A glutamate on one strand of the target offered a binder two holds: a charged side chain and an accessible backbone. The target was the 50S ribosomal protein L7Ae-like protein of a Clostridia bacterium, and the binder was a nanobody. The structures and binding effects described here, however plausible, were all computed, and none was measured.

Target sequence: MLMHRLKDAEEKVVGYKQALKAIERGRAQLVFLADNAPENLRVSILEMCQNRGVAIVEVASMTDLGKACGIQVDASVAAILNPHHHNS

Starting nanobody: QVQLVESGGGLVQAGGSLRLSCAASGSISSFSPMGWYRQAPGKQRELVAAIAGDGNIIYADSVKGRFTLSRDNAKNTVYLQMNSLKPEDTAVYYCNVQGLKLYWGQGTQVTVSS

Folding the sequences together gives this model.
Amino acid sequence: MLMHRLKDAEEKVVGYKQALKAIERGRAQLVFLADNAPENLRVSILEMCQNRGVAIVEVASMTDLGKACGIQVDASVAAILNPHHHNS
Amino acid sequence: QVQLVESGGGLVQAGGSLRLSCAASGSISSFSPMGWYRQAPGKQRELVAAIAGDGNIIYADSVKGRFTLSRDNAKNTVYLQMNSLKPEDTAVYYCNVQGLKLYWGQGTQVTVSS
């Protein structure tokens, strides 16, 4: 399951603001978005991902996403970051 | 507004192959990520494969090497070639398109018998 990739990712961010910045800056490889996250947060993430073409993995709940991130609280959004900076 | 037309499901013996297709129409672009999810009875829906706007493809680990996702951008259509099918691949497969919300197909049943 892709949730193990989030757990094992060397570079990741957890949280709406950090994820939104990563997407905006082109750093997000894959975004995980909880289905029960607040609608205004979901809309902002979906819009930015559409503009950047970043794939979203839907996660059933914020509880499941928090567990995958290895934290003791719910998480609405997380992102796996590109493992290397692009200097090409 | 996005409309999705899925096809290609069915019953197949273990070790067999199926090819799913999903044609998307409406307010989408060639940069809209597209892919496939699946849901087995009593389980949560899980991502199978997705293609991002930059063409990068992401596979679930359970299908890597067996499934191949491709996209025809001119038709806004994705194809999922499923080889070496196993009974655990049995599920309803849903096409997914990312726009201002997540759009879902109605689902197509894939049944793999042993």

Residues are numbered sequentially along each chain, with no antibody scheme. The nanobody's framework R45 formed a salt bridge with that glutamate, target E58, while its Y37 hydrogen-bonded to the backbone of target I56 and E58. From CDR3, Q98 bonded to the backbone of target V54 and I56. This design served as the first lead.

## Step 1: G99Y

The substitution G99Y, in CDR3, was predicted to impair binding. The glycine had only grazed the helix carrying target L46 and Q50, and the variant could not be placed with confidence. Tyrosine may have crowded the site or restricted a loop that relied on glycine's flexibility.

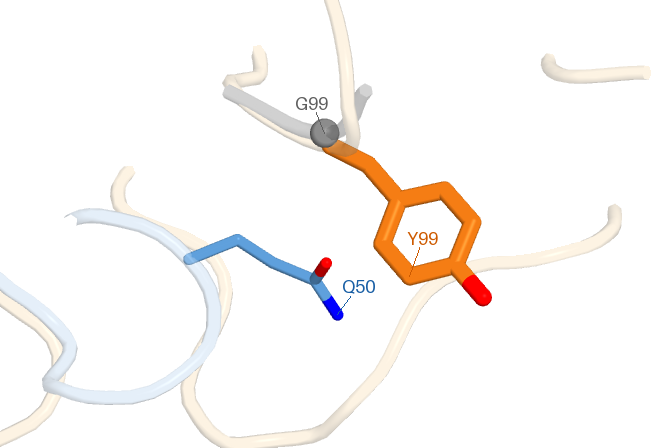
G99Y is shown near target Q50, with the old side chain gray, the new one orange and target residues blue. Each close-up shows one of several predicted models, with close polar atoms joined by dashes; the text goes by what most predictions agree on, which may be fewer bonds.

## Step 2: L100Y

With L100Y, next along CDR3, predicted binding was essentially unchanged. Leucine had lightly brushed target L46 and Q50, whereas tyrosine rested against target E47 and Q50. Added contact with these polar helix residues apparently offered little, and leucine stayed.

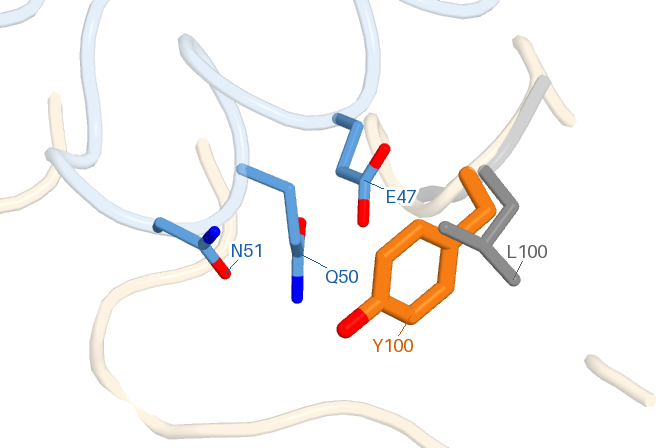
L100Y is shown with target E47, Q50 and N51.

## Step 3: G53M

G53M, in CDR2, was expected to give a much weaker binder. The nanobody's glycine had shared a backbone hydrogen bond with a loop glycine of the target, also numbered G53. No reliable pose emerged with methionine, whose flexible chain may have disturbed that approach without supplying a good replacement.

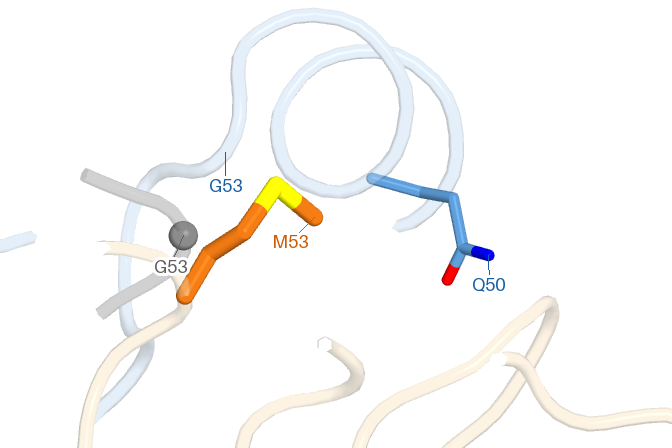
G53M is shown with target Q50 and G53.

## Step 4: P33G, Y59H and L102A

Together, P33G in CDR1, Y59H in CDR2 and L102A in CDR3 were predicted to diminish binding greatly. The proline had lain against target G53 and A55, the tyrosine's backbone had bonded to target R5, and the leucine had covered target L46 and E58. Two packing side chains shrank at once, but the complex was uncertain and no one substitution could be blamed.

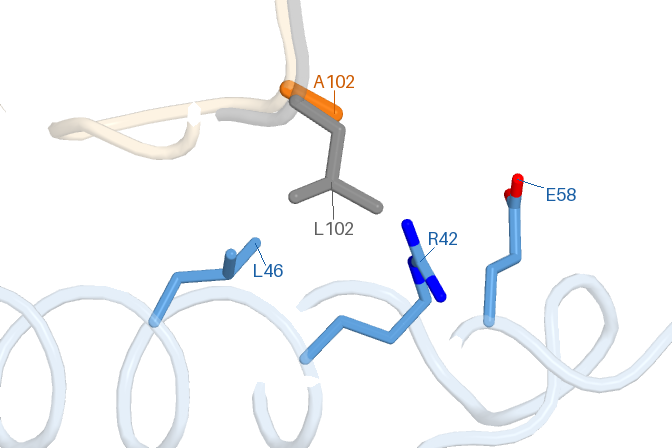
L102A, laid onto the earlier pose, is shown with target R42, L46 and E58.

## Step 5: L102I

Predicted binding was weaker with L102I, and the pose was unreliable. Isoleucine is as large and hydrophobic as leucine but branches nearer the backbone, which suggested that shape mattered in the fit against target L46 and E58.

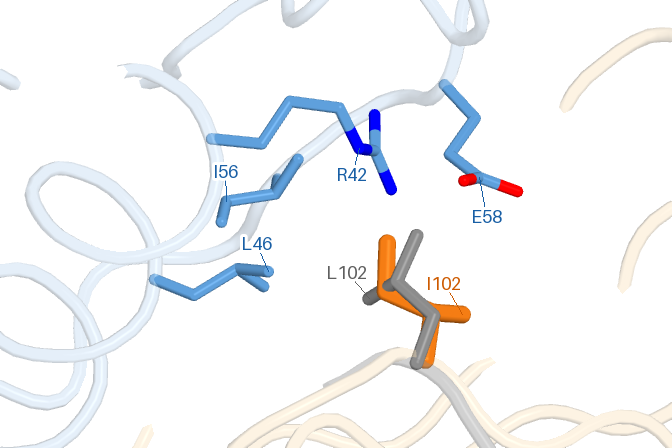
L102I is shown with target R42, L46, I56 and E58.

## Step 6: L102H

The L102H variant was inferior by the score. Histidine kept contact with target E58 and hydrogen-bonded to the backbone of target I56, while the nanobody's L100 settled against target Q50. However, packing on target L46 disappeared, as did the bond from the nanobody's Y37 to the E58 backbone. The gains seemingly did not repay those losses.

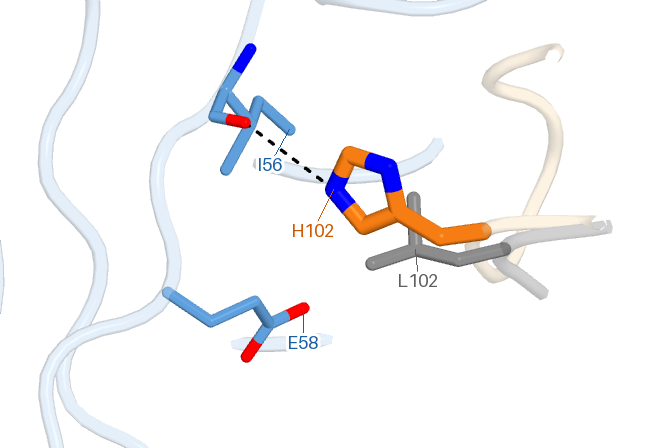
L102H is shown with target I56 and E58, the old binder laid onto the new pose.

## Step 7: G53S

G53S was predicted to impair binding severely, and no trustworthy pose was found. Even a small side chain may have upset the backbone bond to target G53, with too little surface to compensate. The current lead was still the starting design.

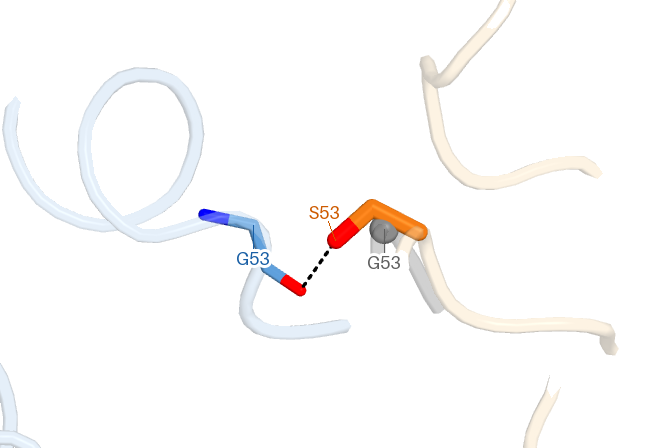
G53S is shown beside target G53.

## Step 8: Y59F

Y59F left predicted binding about the same and was not adopted. The backbone bond to target R5 vanished, and phenylalanine only skimmed target L2. Elsewhere, the nanobody's L47 met target V57 and its L100 met target Q50. Neither the hydroxyl nor the lost bond seemed essential.

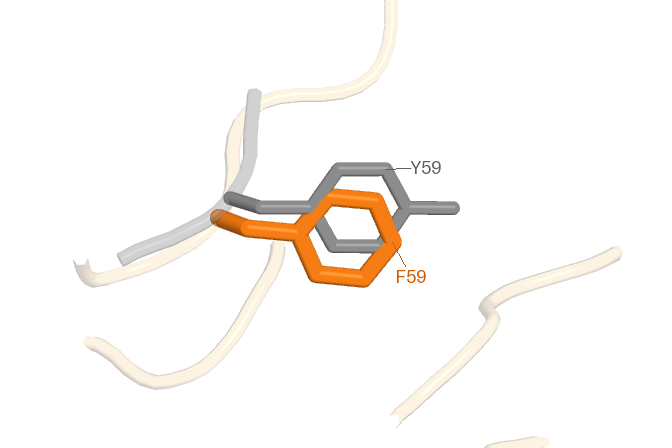
Y59F is shown with no target residue near enough to draw.

## Step 9: I58F

I58F, in CDR2, was predicted to boost binding. Isoleucine had packed against target L2 and L30; phenylalanine kept both and reached target Q29. The nanobody's L47 and L100 also gained contacts with target V57 and Q50, but these had appeared in step 8 without benefit. The likelier explanation was a broad ring covering the two leucines more fully. This variant became the current lead.

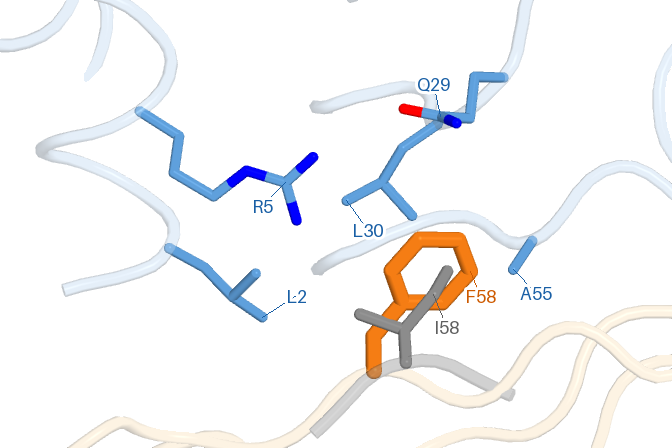
I58F is shown with target L2, R5, Q29, L30 and A55.

## Step 10: F58L, G99V and L100M

Combining F58L, G99V and L100M made predicted binding far weaker. The ring over target L2, Q29 and L30 was gone, the CDR3 glycine became a branched residue, and methionine replaced the leucine beside target E47 and Q50. Any of these could have contributed, and the model offered no dependable pose.

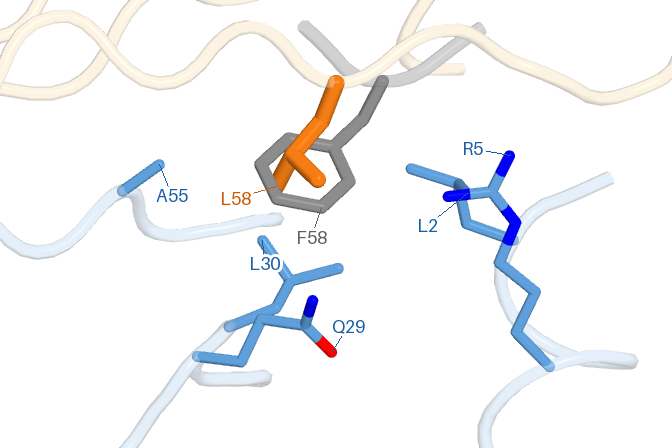
F58L is shown with target L2, R5, Q29, L30 and A55.

## Step 11: A52F

The CDR2 variant A52F was far inferior by the score. Alanine had made only glancing contact with target G53 and A55, and the variant's placement was uncertain. There was probably no room for a ring here: sparse contact need not mean an empty pocket.

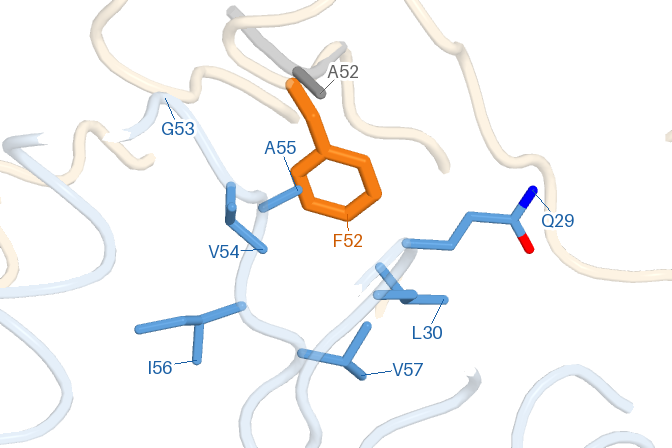
A52F, laid onto the earlier pose, is shown with nearby target residues including G53, V54 and A55.

## Step 12: S32N, G53F and K101R

Predicted binding was stronger with S32N, G53F and K101R together, and all three entered the current lead. In CDR1, serine had lacked a steady partner, whereas asparagine hydrogen-bonded to target Q50. Phenylalanine traded glycine's backbone bond for packing across target Q50, G53 and V54. Arginine, like the lysine before it, scarcely reached target L46.

The nanobody's D61 also bonded to the backbone of target M1, while its P33 lost target G53 and its F58 lost target Q29. A flat ring might have supplied what methionine and serine had not, but this step could not apportion credit.

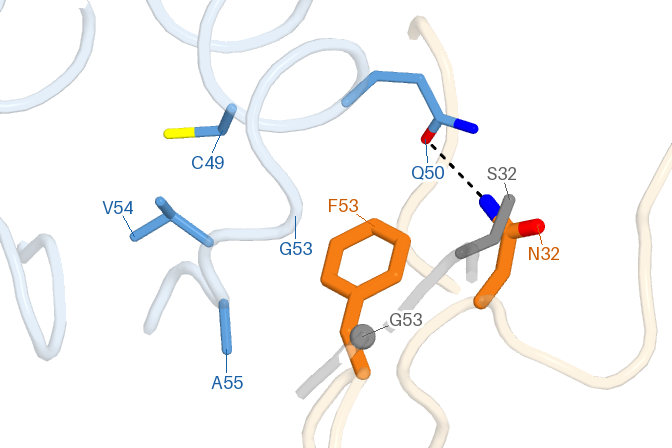
G53F and S32N are shown with target C49, Q50, G53, V54 and A55.

## Step 13: N32Q

N32Q was expected to yield a stronger binder, and it became the current lead. Glutamine preserved the hydrogen bond to target Q50 with a side chain one carbon longer. The nanobody's F58 regained target Q29, and its D61 exchanged the backbone bond to target M1 for bonds to L2 and M3. The extra reach may have let the whole nanobody sit more comfortably.

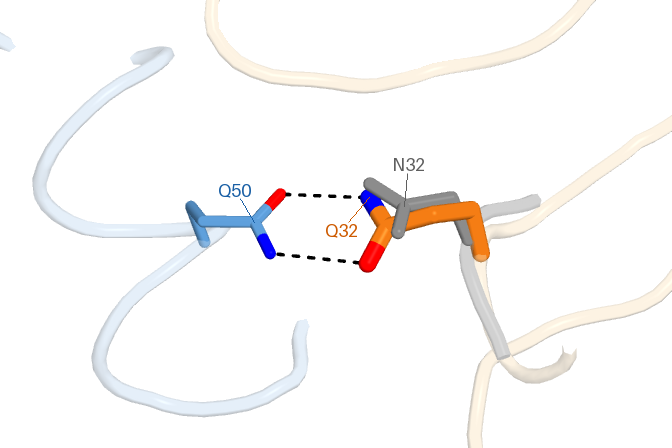
N32Q is shown with target Q50.

## Step 14: R101G

R101G was predicted to diminish binding sharply, leaving the pose in doubt. Arginine's faint contact with target L46 did not explain so large an effect. Glycine may have loosened CDR3, or the positive charge may have suited a surface bearing several glutamates.

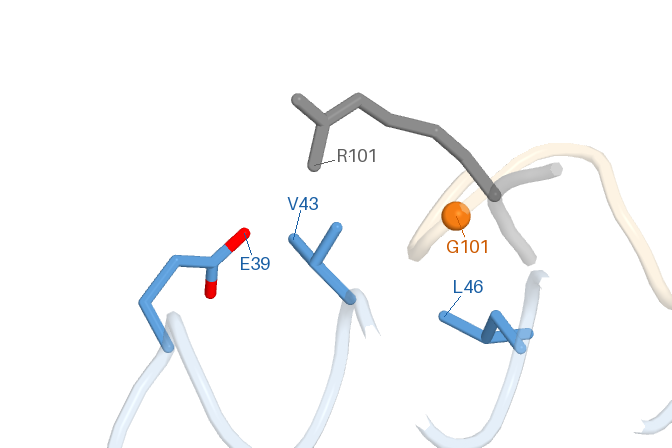
R101G, laid onto the earlier pose, is shown with target E39, V43 and L46.

## Step 15: Q32W, F58Y and Y59A

The variant carrying Q32W, F58Y and Y59A was expected to be a much weaker binder. It replaced the amide bonded to target Q50 with a bulky ring, added a hydroxyl near target L2 and L30, and trimmed a tyrosine that by now hardly met target L2. These effects could not be separated, and no convincing complex emerged.

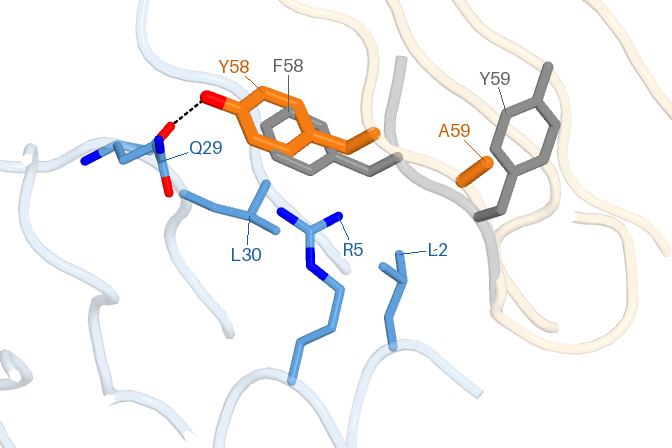
F58Y and Y59A are shown with target L2, R5, Q29 and L30.

## Step 16: L102D

With L102D, predicted binding was much weaker and the pose unresolved. Aspartate would remove the hydrophobic cover from target L46 and bring a negative charge near target E58, both plausible penalties.

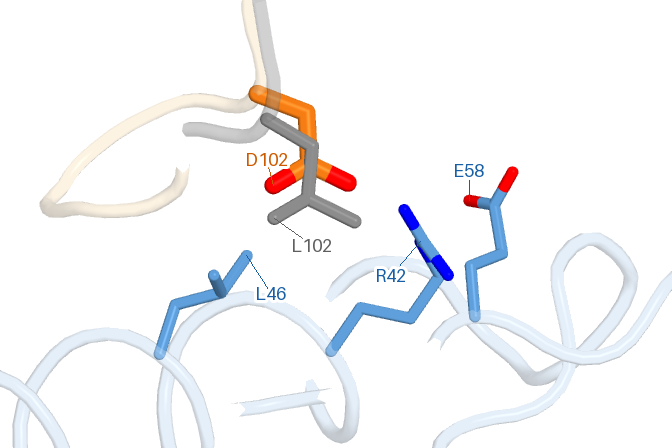
L102D, laid onto the earlier pose, is shown with target R42, L46 and E58.

## Step 17: F53G

The reversion F53G was predicted to impair binding greatly. Glycine recovered its backbone bond to target G53, the nanobody's F31 and P33 packed on that residue, and F31 also reached target R52. Yet the ring's packing was gone, along with the bonds from the nanobody's Q32 to target Q50 and its D61 to target L2 and M3. This isolated the phenylalanine's value in the current lead and suggested that it supported bonds elsewhere.

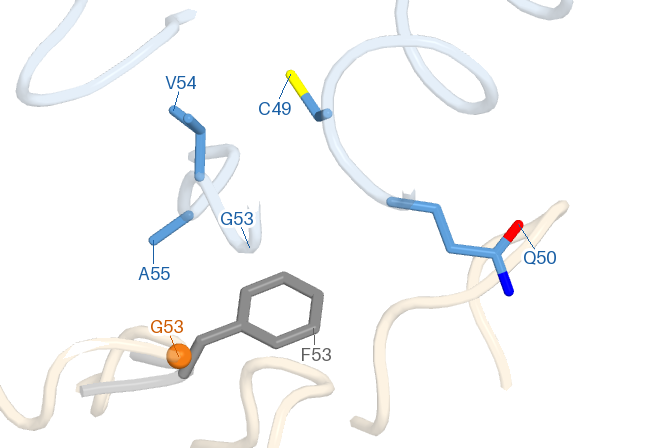
F53G is shown with target C49, Q50, G53, V54 and A55.

## Step 18: G99T, L100I and R101E

G99T, L100I and R101E made a variant far inferior by the score. Two residues branching near the backbone entered CDR3 opposite target L46, E47 and Q50, and a positive charge turned negative. Loop strain or repulsion was conceivable, but without a reliable pose the cause stayed open.

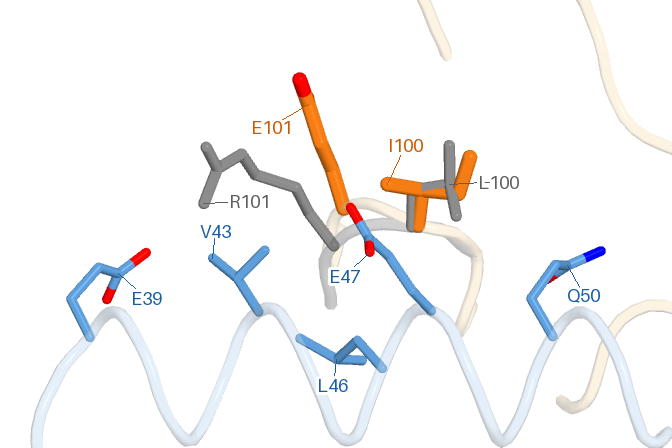
L100I and R101E, laid onto the earlier pose, are shown with target E39, V43, L46, E47 and Q50.

## Step 19: Y59M, L100V and L102Y

Y59M, L100V and L102Y were jointly predicted to diminish binding heavily. Position 59 had offered little contact, but the two leucines had packed against target L46, E47, Q50 and E58. Shortening one and enlarging the other may have spoiled that fit, although the complex was uncertain and no substitution was isolated.

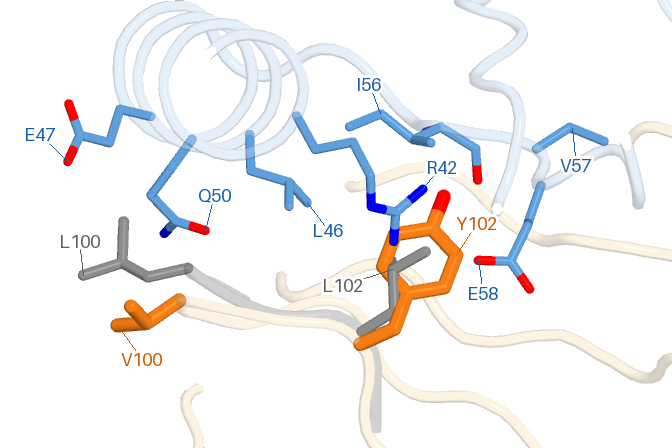
L102Y and L100V, laid onto the earlier pose, are shown with target residues including L46, E47, Q50 and E58.

## What the target wanted

The best design was the lead from step 13, differing from the start by S32Q, G53F, I58F and K101R. Its interface was modelled with confidence, and its predicted binding was far stronger than the starting nanobody's.

Final nanobody: QVQLVESGGGLVQAGGSLRLSCAASGSISSFQPMGWYRQAPGKQRELVAAIAFDGNIFYADSVKGRFTLSRDNAKNTVYLQMNSLKPEDTAVYYCNVQGLRLYWGQGTQVTVSS

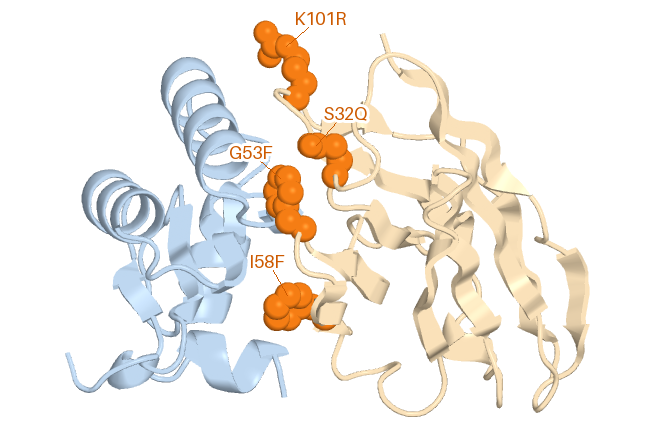
The final complex is shown with the target pale blue, the binder pale orange and the side chains that differ from the start as orange spheres.

The predictions favored phenylalanine at two nanobody positions: 58, over target L2, Q29 and L30, and 53, across target Q50, G53 and V54. The latter was tested only alongside an amide at 32 and arginine at 101. For bonding to target Q50, glutamine at 32 was preferred to asparagine. Leucine at 102 suited target L46 and E58 better than any replacement tried.

The nanobody's Y37, R45 and Q98 held the target's E58 and the backbone leading to it, while its D61 bonded to the target's amino-terminal backbone. These four were never varied, so their importance rested on contacts alone. Tyrosine at 100 and phenylalanine at 59 were tolerated without gain.

The predictions argued against bulky rings at nanobody positions 52 and 99, methionine or serine at 53, glycine at 101, and polar or differently branched residues at 102. They favored well-fitted hydrophobic surfaces that left the surrounding hydrogen bonds in place.